Researcher: The target is a divalent cation tolerance protein from Thermosporothrix: MTEETTGKSVINVVFTTDDEQEAWLISDELLNKRLISAVHVYSFRSRYWWKGELVSAQEWKVEAKTRVELYQEVEKRIKELHHYDTPEILAYPVERIHPRYKAWVEEETRQ

The starting design is a 72-residue minibinder: DARLRQIERDLLELRARVAGNPDLVRIPSLVIEMVRNARENLEGAPKERKARTLAGLTEKVRKLVEREEASQ

Structure prediction before any mutation:
Amino acid sequence: MTEETTGKSVINVVFTTDDEQEAWLISDELLNKRLISAVHVYSFRSRYWWKGELVSAQEWKVEAKTRVELYQEVEKRIKELHHYDTPEILAYPVERIHPRYKAWVEEETRQ
Amino acid sequence: DARLRQIERDLLELRARVAGNPDLVRIPSLVIEMVRNARENLEGAPKERKARTLAGLTEKVRKLVEREEASQ
């Protein structure tokens, strides 16, 4: 709907790592700094072409809700604690969101 | 195992350098726990992979500590 979309909006930030402990280290740092309101961490298997070969890997994905204004700081903190120098980090806007949930994300993240 | 022991020594030194910052000191403490767990519970190729990950993490921790010291 068109309810108050000006100003602040919520995003879903996603990053991945090949190490579960790193997923939690980064996630907990983001939560402790109030840069995100919640995380979902789950394992998945990936398969992709790399240098002419089909490679399989076990990875962990972290999805986190935050306000769009915090994206750059979230990205910076992920990069500071990720053992890859160029980790996969993506952000997706949340087009529709329950109003009470949106308020909660805003209340739990740094102003 | 020698690599993981060196990583642990480096992290202990880094933690000591930020002992006065309770928020920051938590980071090397957590990575030390990861190092100790790897030494106790992994062998062979999994241990070597973990050691490479932990070396990379340790360098990220070092940069955080150096930034904190520069801001003092």

Where do they meet?

Modeller: The binder's second and third helices lie across the target's Asp19 to Lys33 and Lys76 to Asp85 stretches, where charged residues surround Leu25, Leu81 and His83. All structures and binding effects here are computed, not observed. Each variant is compared with the baseline, the best design so far.

Researcher: The binder's Pro22 sits in a loop, with no lasting target contact. Would Pro22Glu be a step backward?

Modeller: No, a predicted step forward, and it joins the baseline. Glu22 makes no lasting contact either, so the interface doesn't explain the gain.

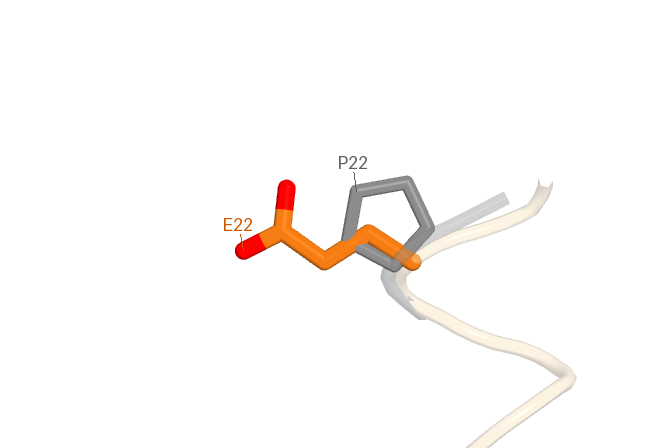
Pro22Glu, with no target residue near enough to draw; close-ups show old side chains in gray, new ones in orange and target residues in blue. In every panel, a dashed line is a polar contact in that particular model; a bond that most other predictions lack is treated as absent in the text.

Researcher: The binder's loop residue Gly20 has no steady contact, and Asn37 in helix 2 grazes the target's Gln21. Does Gly20His+Asn37Asp help or harm?

Modeller: It helps predicted binding, and both substitutions are kept. His20 finds no steady partner, while Asp37 hydrogen-bonds to Gln21. A carboxylate is a good acceptor for that amide, though the credit can't be divided.

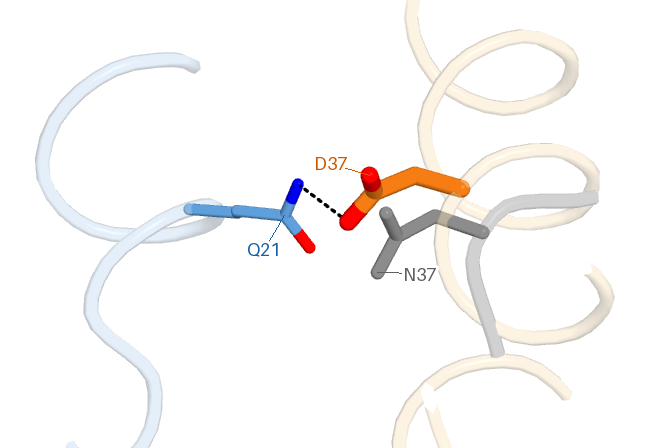
Asn37Asp beside the target's Gln21.

Researcher: Arg26 in helix 2 brushes the target's Glu29 and Asn32. Lys60 in helix 3 hydrogen-bonds to the target's backbone at Lys79, His82 and Tyr84, rests on Glu80 and salt-bridges to Asp85. Any penalty from Arg26Ile+Lys60His?

Modeller: Yes, a large predicted penalty, with no reliable binding pose. Histidine lacks lysine's reach and dependable charge, so I suspect position 60, but this pair can't establish that.

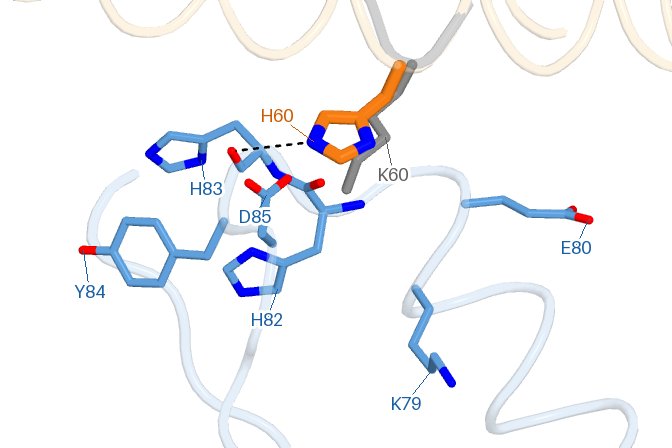
Lys60His with the target's Lys79, Glu80 and His82 through Asp85.

Researcher: In helix 3, Lys50 lies against the target's Asp19, salt-bridges to it and hydrogen-bonds to Gln21. Leu57 lightly touches the target's Glu22, Leu25, Leu81 and His83. How does Lys50Asn+Leu57Phe affect the favourability of binding?

Modeller: It falls sharply in the prediction, and the binder's placement becomes uncertain. Asparagine can't form the salt bridge, and phenylalanine may crowd its neighbours. Either could be responsible.

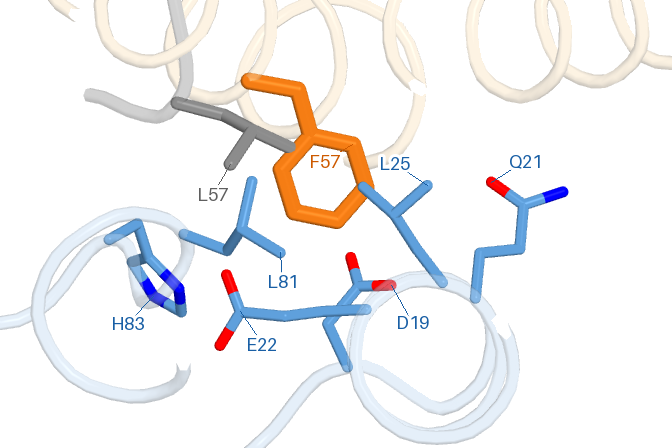
Leu57Phe among the target's Asp19, Gln21, Glu22, Leu25, Leu81 and His83.

Researcher: Thr53 in helix 3 nestles against the target's Asp19 and His83. Does Thr53Leu bind more tightly than the baseline?

Modeller: No, predicted binding is much weaker. Leu53 touches the same residues, so the contacts don't explain it. The spot may favour threonine's compact shape.

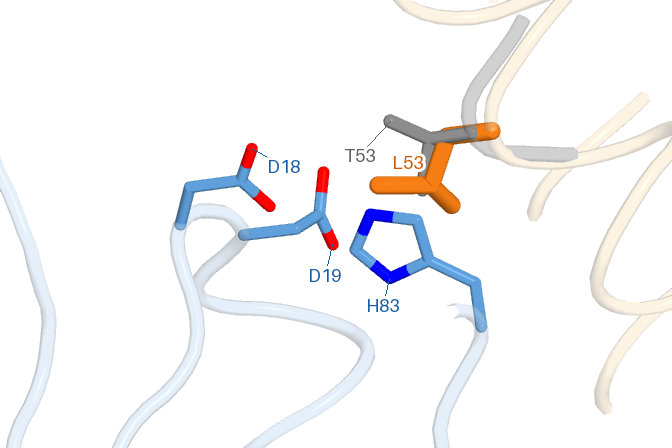
Thr53Leu near the target's Asp18, Asp19 and His83.

Researcher: In helix 2, Arg26 skims the target's Glu29 and Asn32, and Met34 leans on its Gln21. Would Arg26Met+Met34Phe set the binder back?

Modeller: Yes, modelled binding worsens. Met26 holds no steady contact, while Phe34 touches both Gln21 and the target's Leu25. The rigid ring might fit less well despite touching more, but its effect isn't isolated.

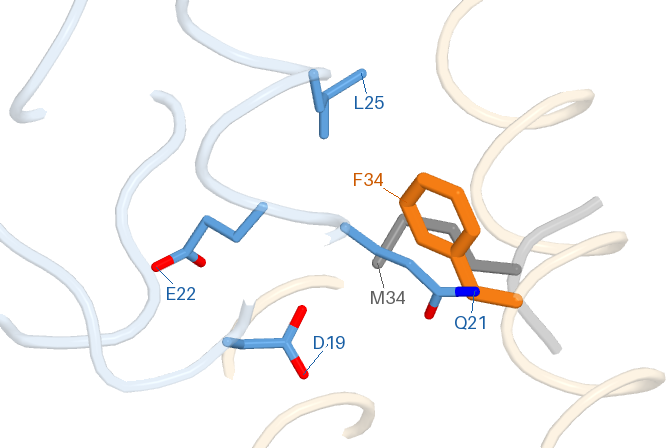
Met34Phe with the target's Asp19, Gln21, Glu22 and Leu25.

Researcher: Tell me plainly whether Arg26Gln alone, at that light contact with Glu29 and Asn32, helps or harms.

Modeller: Neither, really, in the prediction, so the baseline keeps arginine. Gln26 has no persistent contact, which suggests that Arg26 contributes little. That shifts suspicion toward the accompanying substitutions in the earlier pairs.

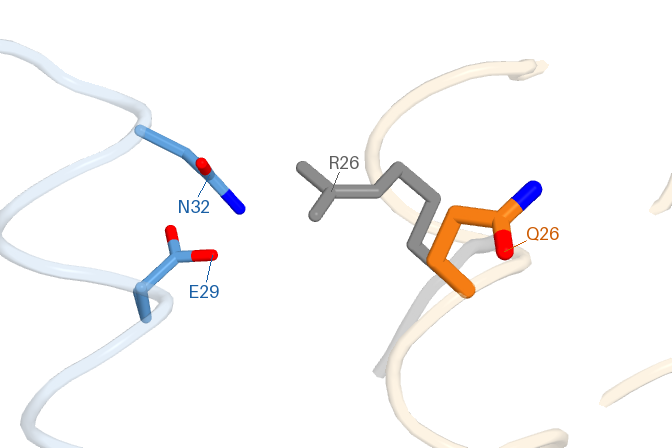
Arg26Gln near the target's Glu29 and Asn32.

Researcher: Any penalty from Arg26Glu+Asp37Leu, changing that same marginal contact along with the hydrogen bond to the target's Gln21?

Modeller: Yes, a heavy one is predicted. Glu26 only grazes the target's Asn32, and Leu37 only grazes Gln21. The binder's Asp23 also no longer sits near the target's like-charged Glu29. The lost hydrogen bond could be the cause, as could a new negative charge facing Glu29.

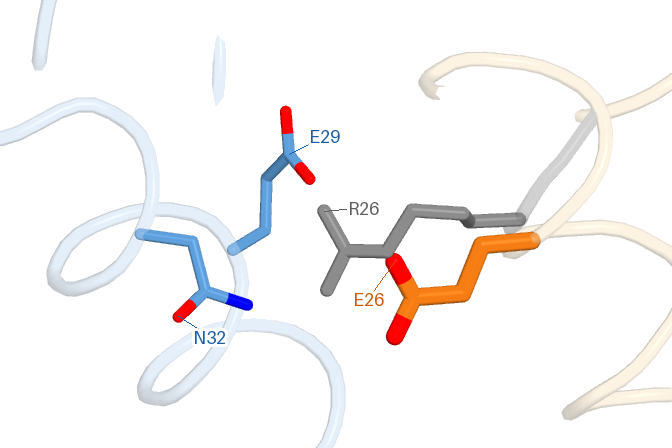
Arg26Glu near the target's Glu29 and Asn32.

Researcher: Ile27 in helix 2 rests on the target's Glu29 and Leu81. What does Ile27Leu do to the favourability of binding?

Modeller: The computed favourability drops steeply. Leu27 keeps Leu81 but loses Glu29, and the binder's Leu30 comes off the target's Leu25. These side chains are isomers, so the branching position probably matters for seating this helix.

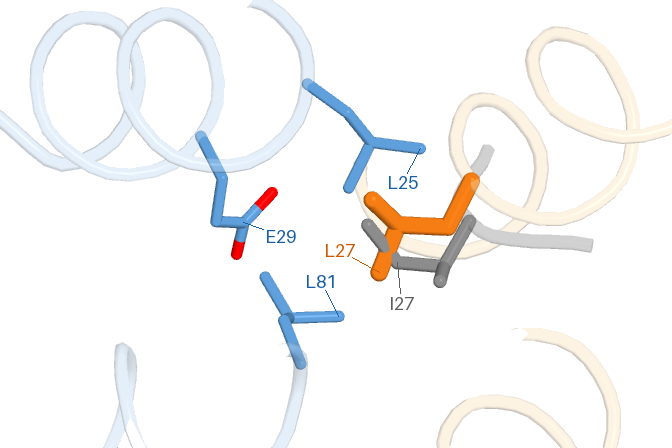
Ile27Leu with the target's Leu25, Glu29 and Leu81.

Researcher: Asp23 in helix 2 salt-bridges to the target's Lys33, close to its like-charged Glu29. Arg67 in helix 3 pairs with the target's Glu80, close to its like-charged Lys76. Does Asp23Glu+Arg67Met bind more tightly?

Modeller: No, it is predicted to bind far more weakly, with no dependable pose. Methionine removes the charge that pairs with Glu80, and the longer glutamate may misplace the one that meets Lys33. Their effects can't be separated.

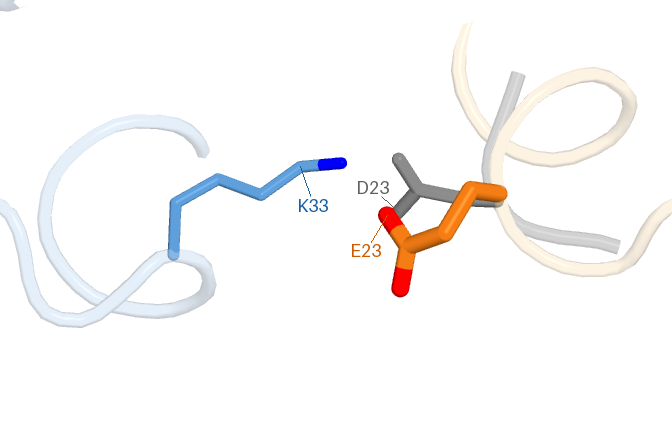
Asp23Glu by the target's Lys33, with the variant overlaid on the baseline's pose.

Researcher: Back to Thr53, against the target's Asp19 and His83. Would Thr53Asn be a step backward?

Modeller: Yes, predicted binding worsens, though less than with leucine. Asn53 touches His83 and gains a hydrogen bond to it, but loses Asp19. Both replacements are larger and branch farther out, so threonine's shape may matter more than an added bond.

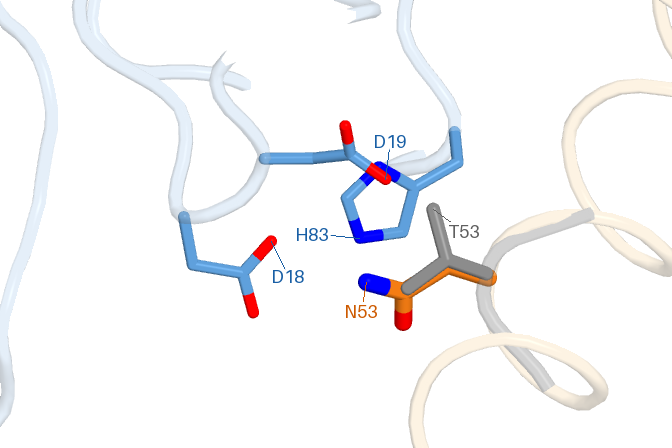
Thr53Asn near the target's Asp18, Asp19 and His83.

Researcher: Lys60 engages the target's backbone at Lys79, His82 and Tyr84, plus Glu80 and Asp85. Does Lys60Gln help or harm?

Modeller: It harms modelled binding. Gln60 retains only the backbone hydrogen bond to His82. Lysine's charged tip probably suits the carbonyls at the end of this target helix, which also fits the histidine result.

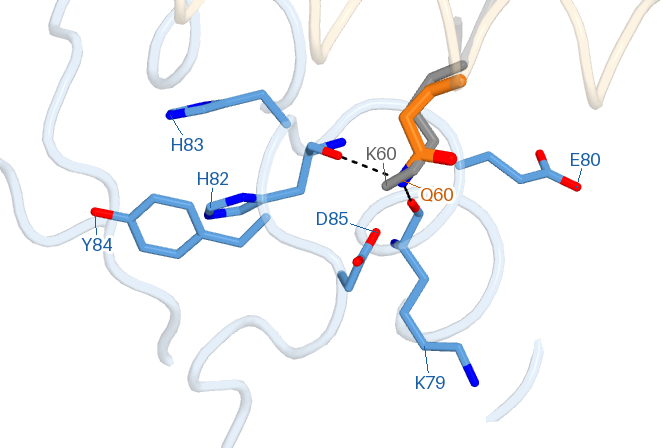
Lys60Gln with the target's Lys79, Glu80 and His82 through Asp85.

Researcher: Met34 lies against the target's Gln21, and Asp37 hydrogen-bonds to it. Is there a cost to Met34Tyr+Asp37Asn?

Modeller: Yes, a severe predicted cost, and no trustworthy pose. Earlier designs dock with Asn37, so the bulky tyrosine is the likelier problem, though both changes may contribute.

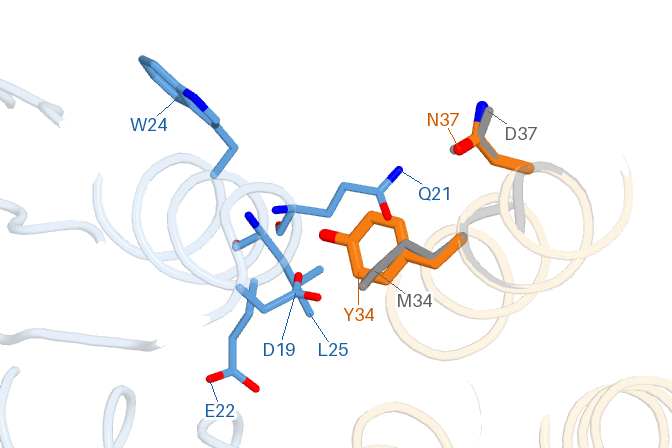
Met34Tyr+Asp37Asn overlaid on the baseline's pose, with the target's Asp19, Gln21, Glu22, Trp24 and Leu25.

Researcher: Asp23 pairs with the target's Lys33 near Glu29, and Met34 rests on its Gln21. How does Asp23Ser+Met34Leu affect the favourability of binding?

Modeller: It goes far down in the model, which can't place the binder reliably. Serine gives up the salt bridge, and leucine lacks methionine's slim, flexible reach. Either might account for it.

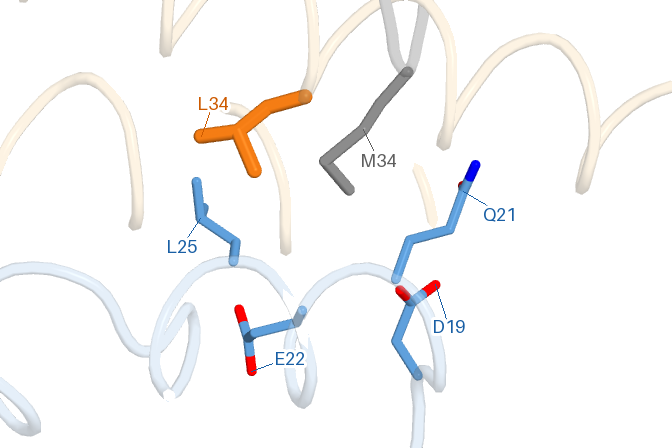
Met34Leu overlaid on the baseline's pose, with the target's Asp19, Gln21, Glu22 and Leu25.

Researcher: Leu57 makes glancing contact with the target's Glu22, Leu25, Leu81 and His83. Does Leu57Pro bind more tightly than the baseline?

Modeller: No, expected binding is far weaker, and no convincing pose emerges. Proline lacks the backbone NH that a helix needs, so it probably distorts helix 3 as well as removing leucine's nonpolar surface.

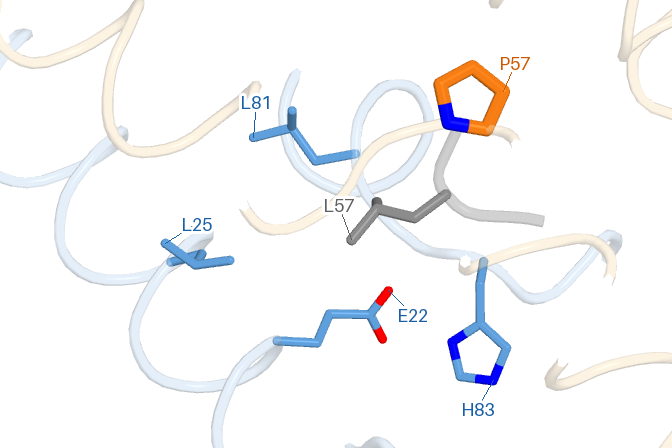
Leu57Pro among the target's Glu22, Leu25, Leu81 and His83.

Researcher: Lys50 meets the target's Asp19 and Gln21. Would Lys50Ala be a step backward?

Modeller: Yes, a long way back in the prediction, with the pose left uncertain. Alanine can make neither the salt bridge nor the hydrogen bond. Lys50 therefore looks like an anchor, and its loss could have been enough to explain Lys50Asn+Leu57Phe.

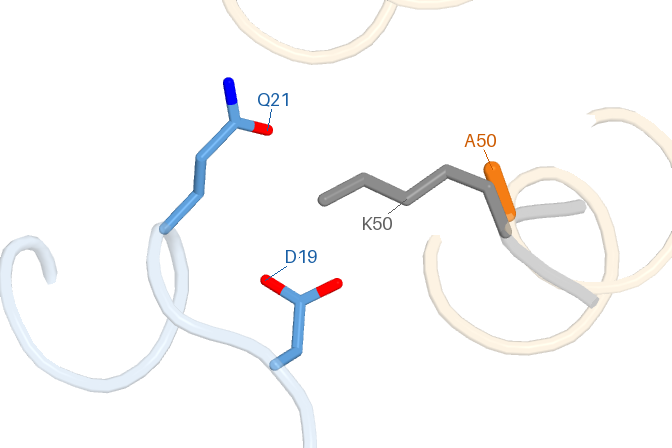
Lys50Ala beside the target's Asp19 and Gln21.

Researcher: Gly56 in helix 3 just brushes the target's His83. Does Gly56Ala help or harm?

Modeller: It helps predicted binding and joins the baseline. Ala56 sits against His83. Its methyl group probably fills a small gap, and alanine also stabilises helices better than glycine.

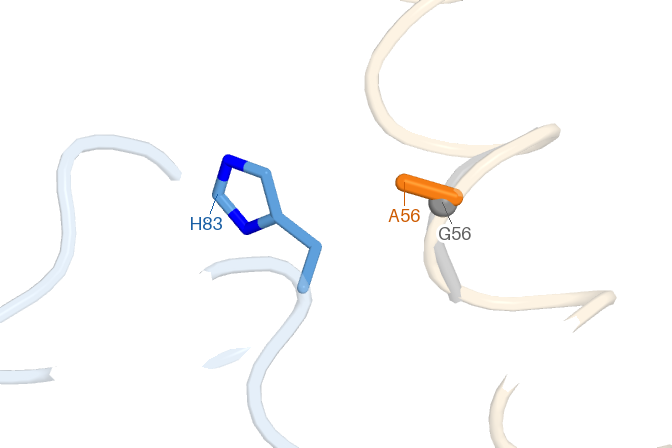
Gly56Ala beside the target's His83.

Researcher: Which design comes out best overall?

Modeller: The one carrying Gly20His+Pro22Glu+Asn37Asp+Gly56Ala. It has a confidently modelled interface and is predicted to bind far better than the starting design.

Its sequence is: DARLRQIERDLLELRARVAHNEDLVRIPSLVIEMVRDARENLEGAPKERKARTLAALTEKVRKLVEREEASQ

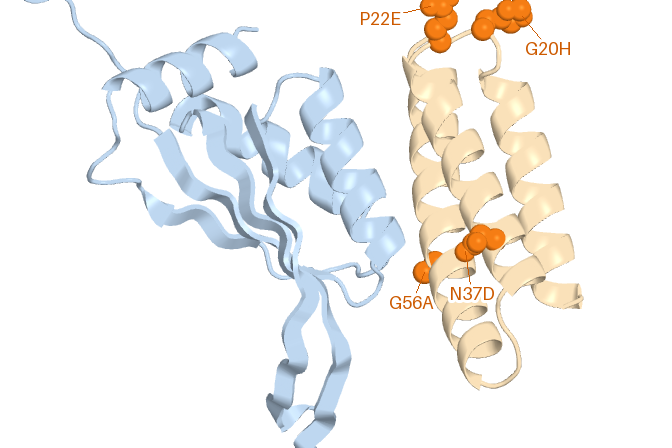
The final complex, with the target in pale blue, the binder in pale orange and side chains that differ from the start as orange spheres.

Researcher: So what does this target want from a binder?

Modeller: The predictions favour long, positively charged anchors on helix 3: Lys50 for the target's Asp19 and Gln21, and Lys60 for the backbone at Lys79, His82 and Tyr84. Between them, compact Thr53 and Ala56 suit the target's His83. The binder's Ile27, Leu30 and Leu57 supply nonpolar contact with the target's Leu25 and Leu81, and Leu64 rests on its Glu80.

Less certain, because they change only in pairs, are flexible Met34 and the acceptor Asp37 at the target's Gln21, and the salt bridges from the binder's Asp23 to Lys33 and Arg67 to Glu80. Binder position 26 tolerates glutamine, and glutamate is favoured over proline at 22 without any steady contact.

The predictions argue against neutralising either lysine anchor, enlarging Thr53, swapping Ile27 for leucine or putting proline into helix 3. Here, an extra contact doesn't reliably make up for a change in side-chain shape.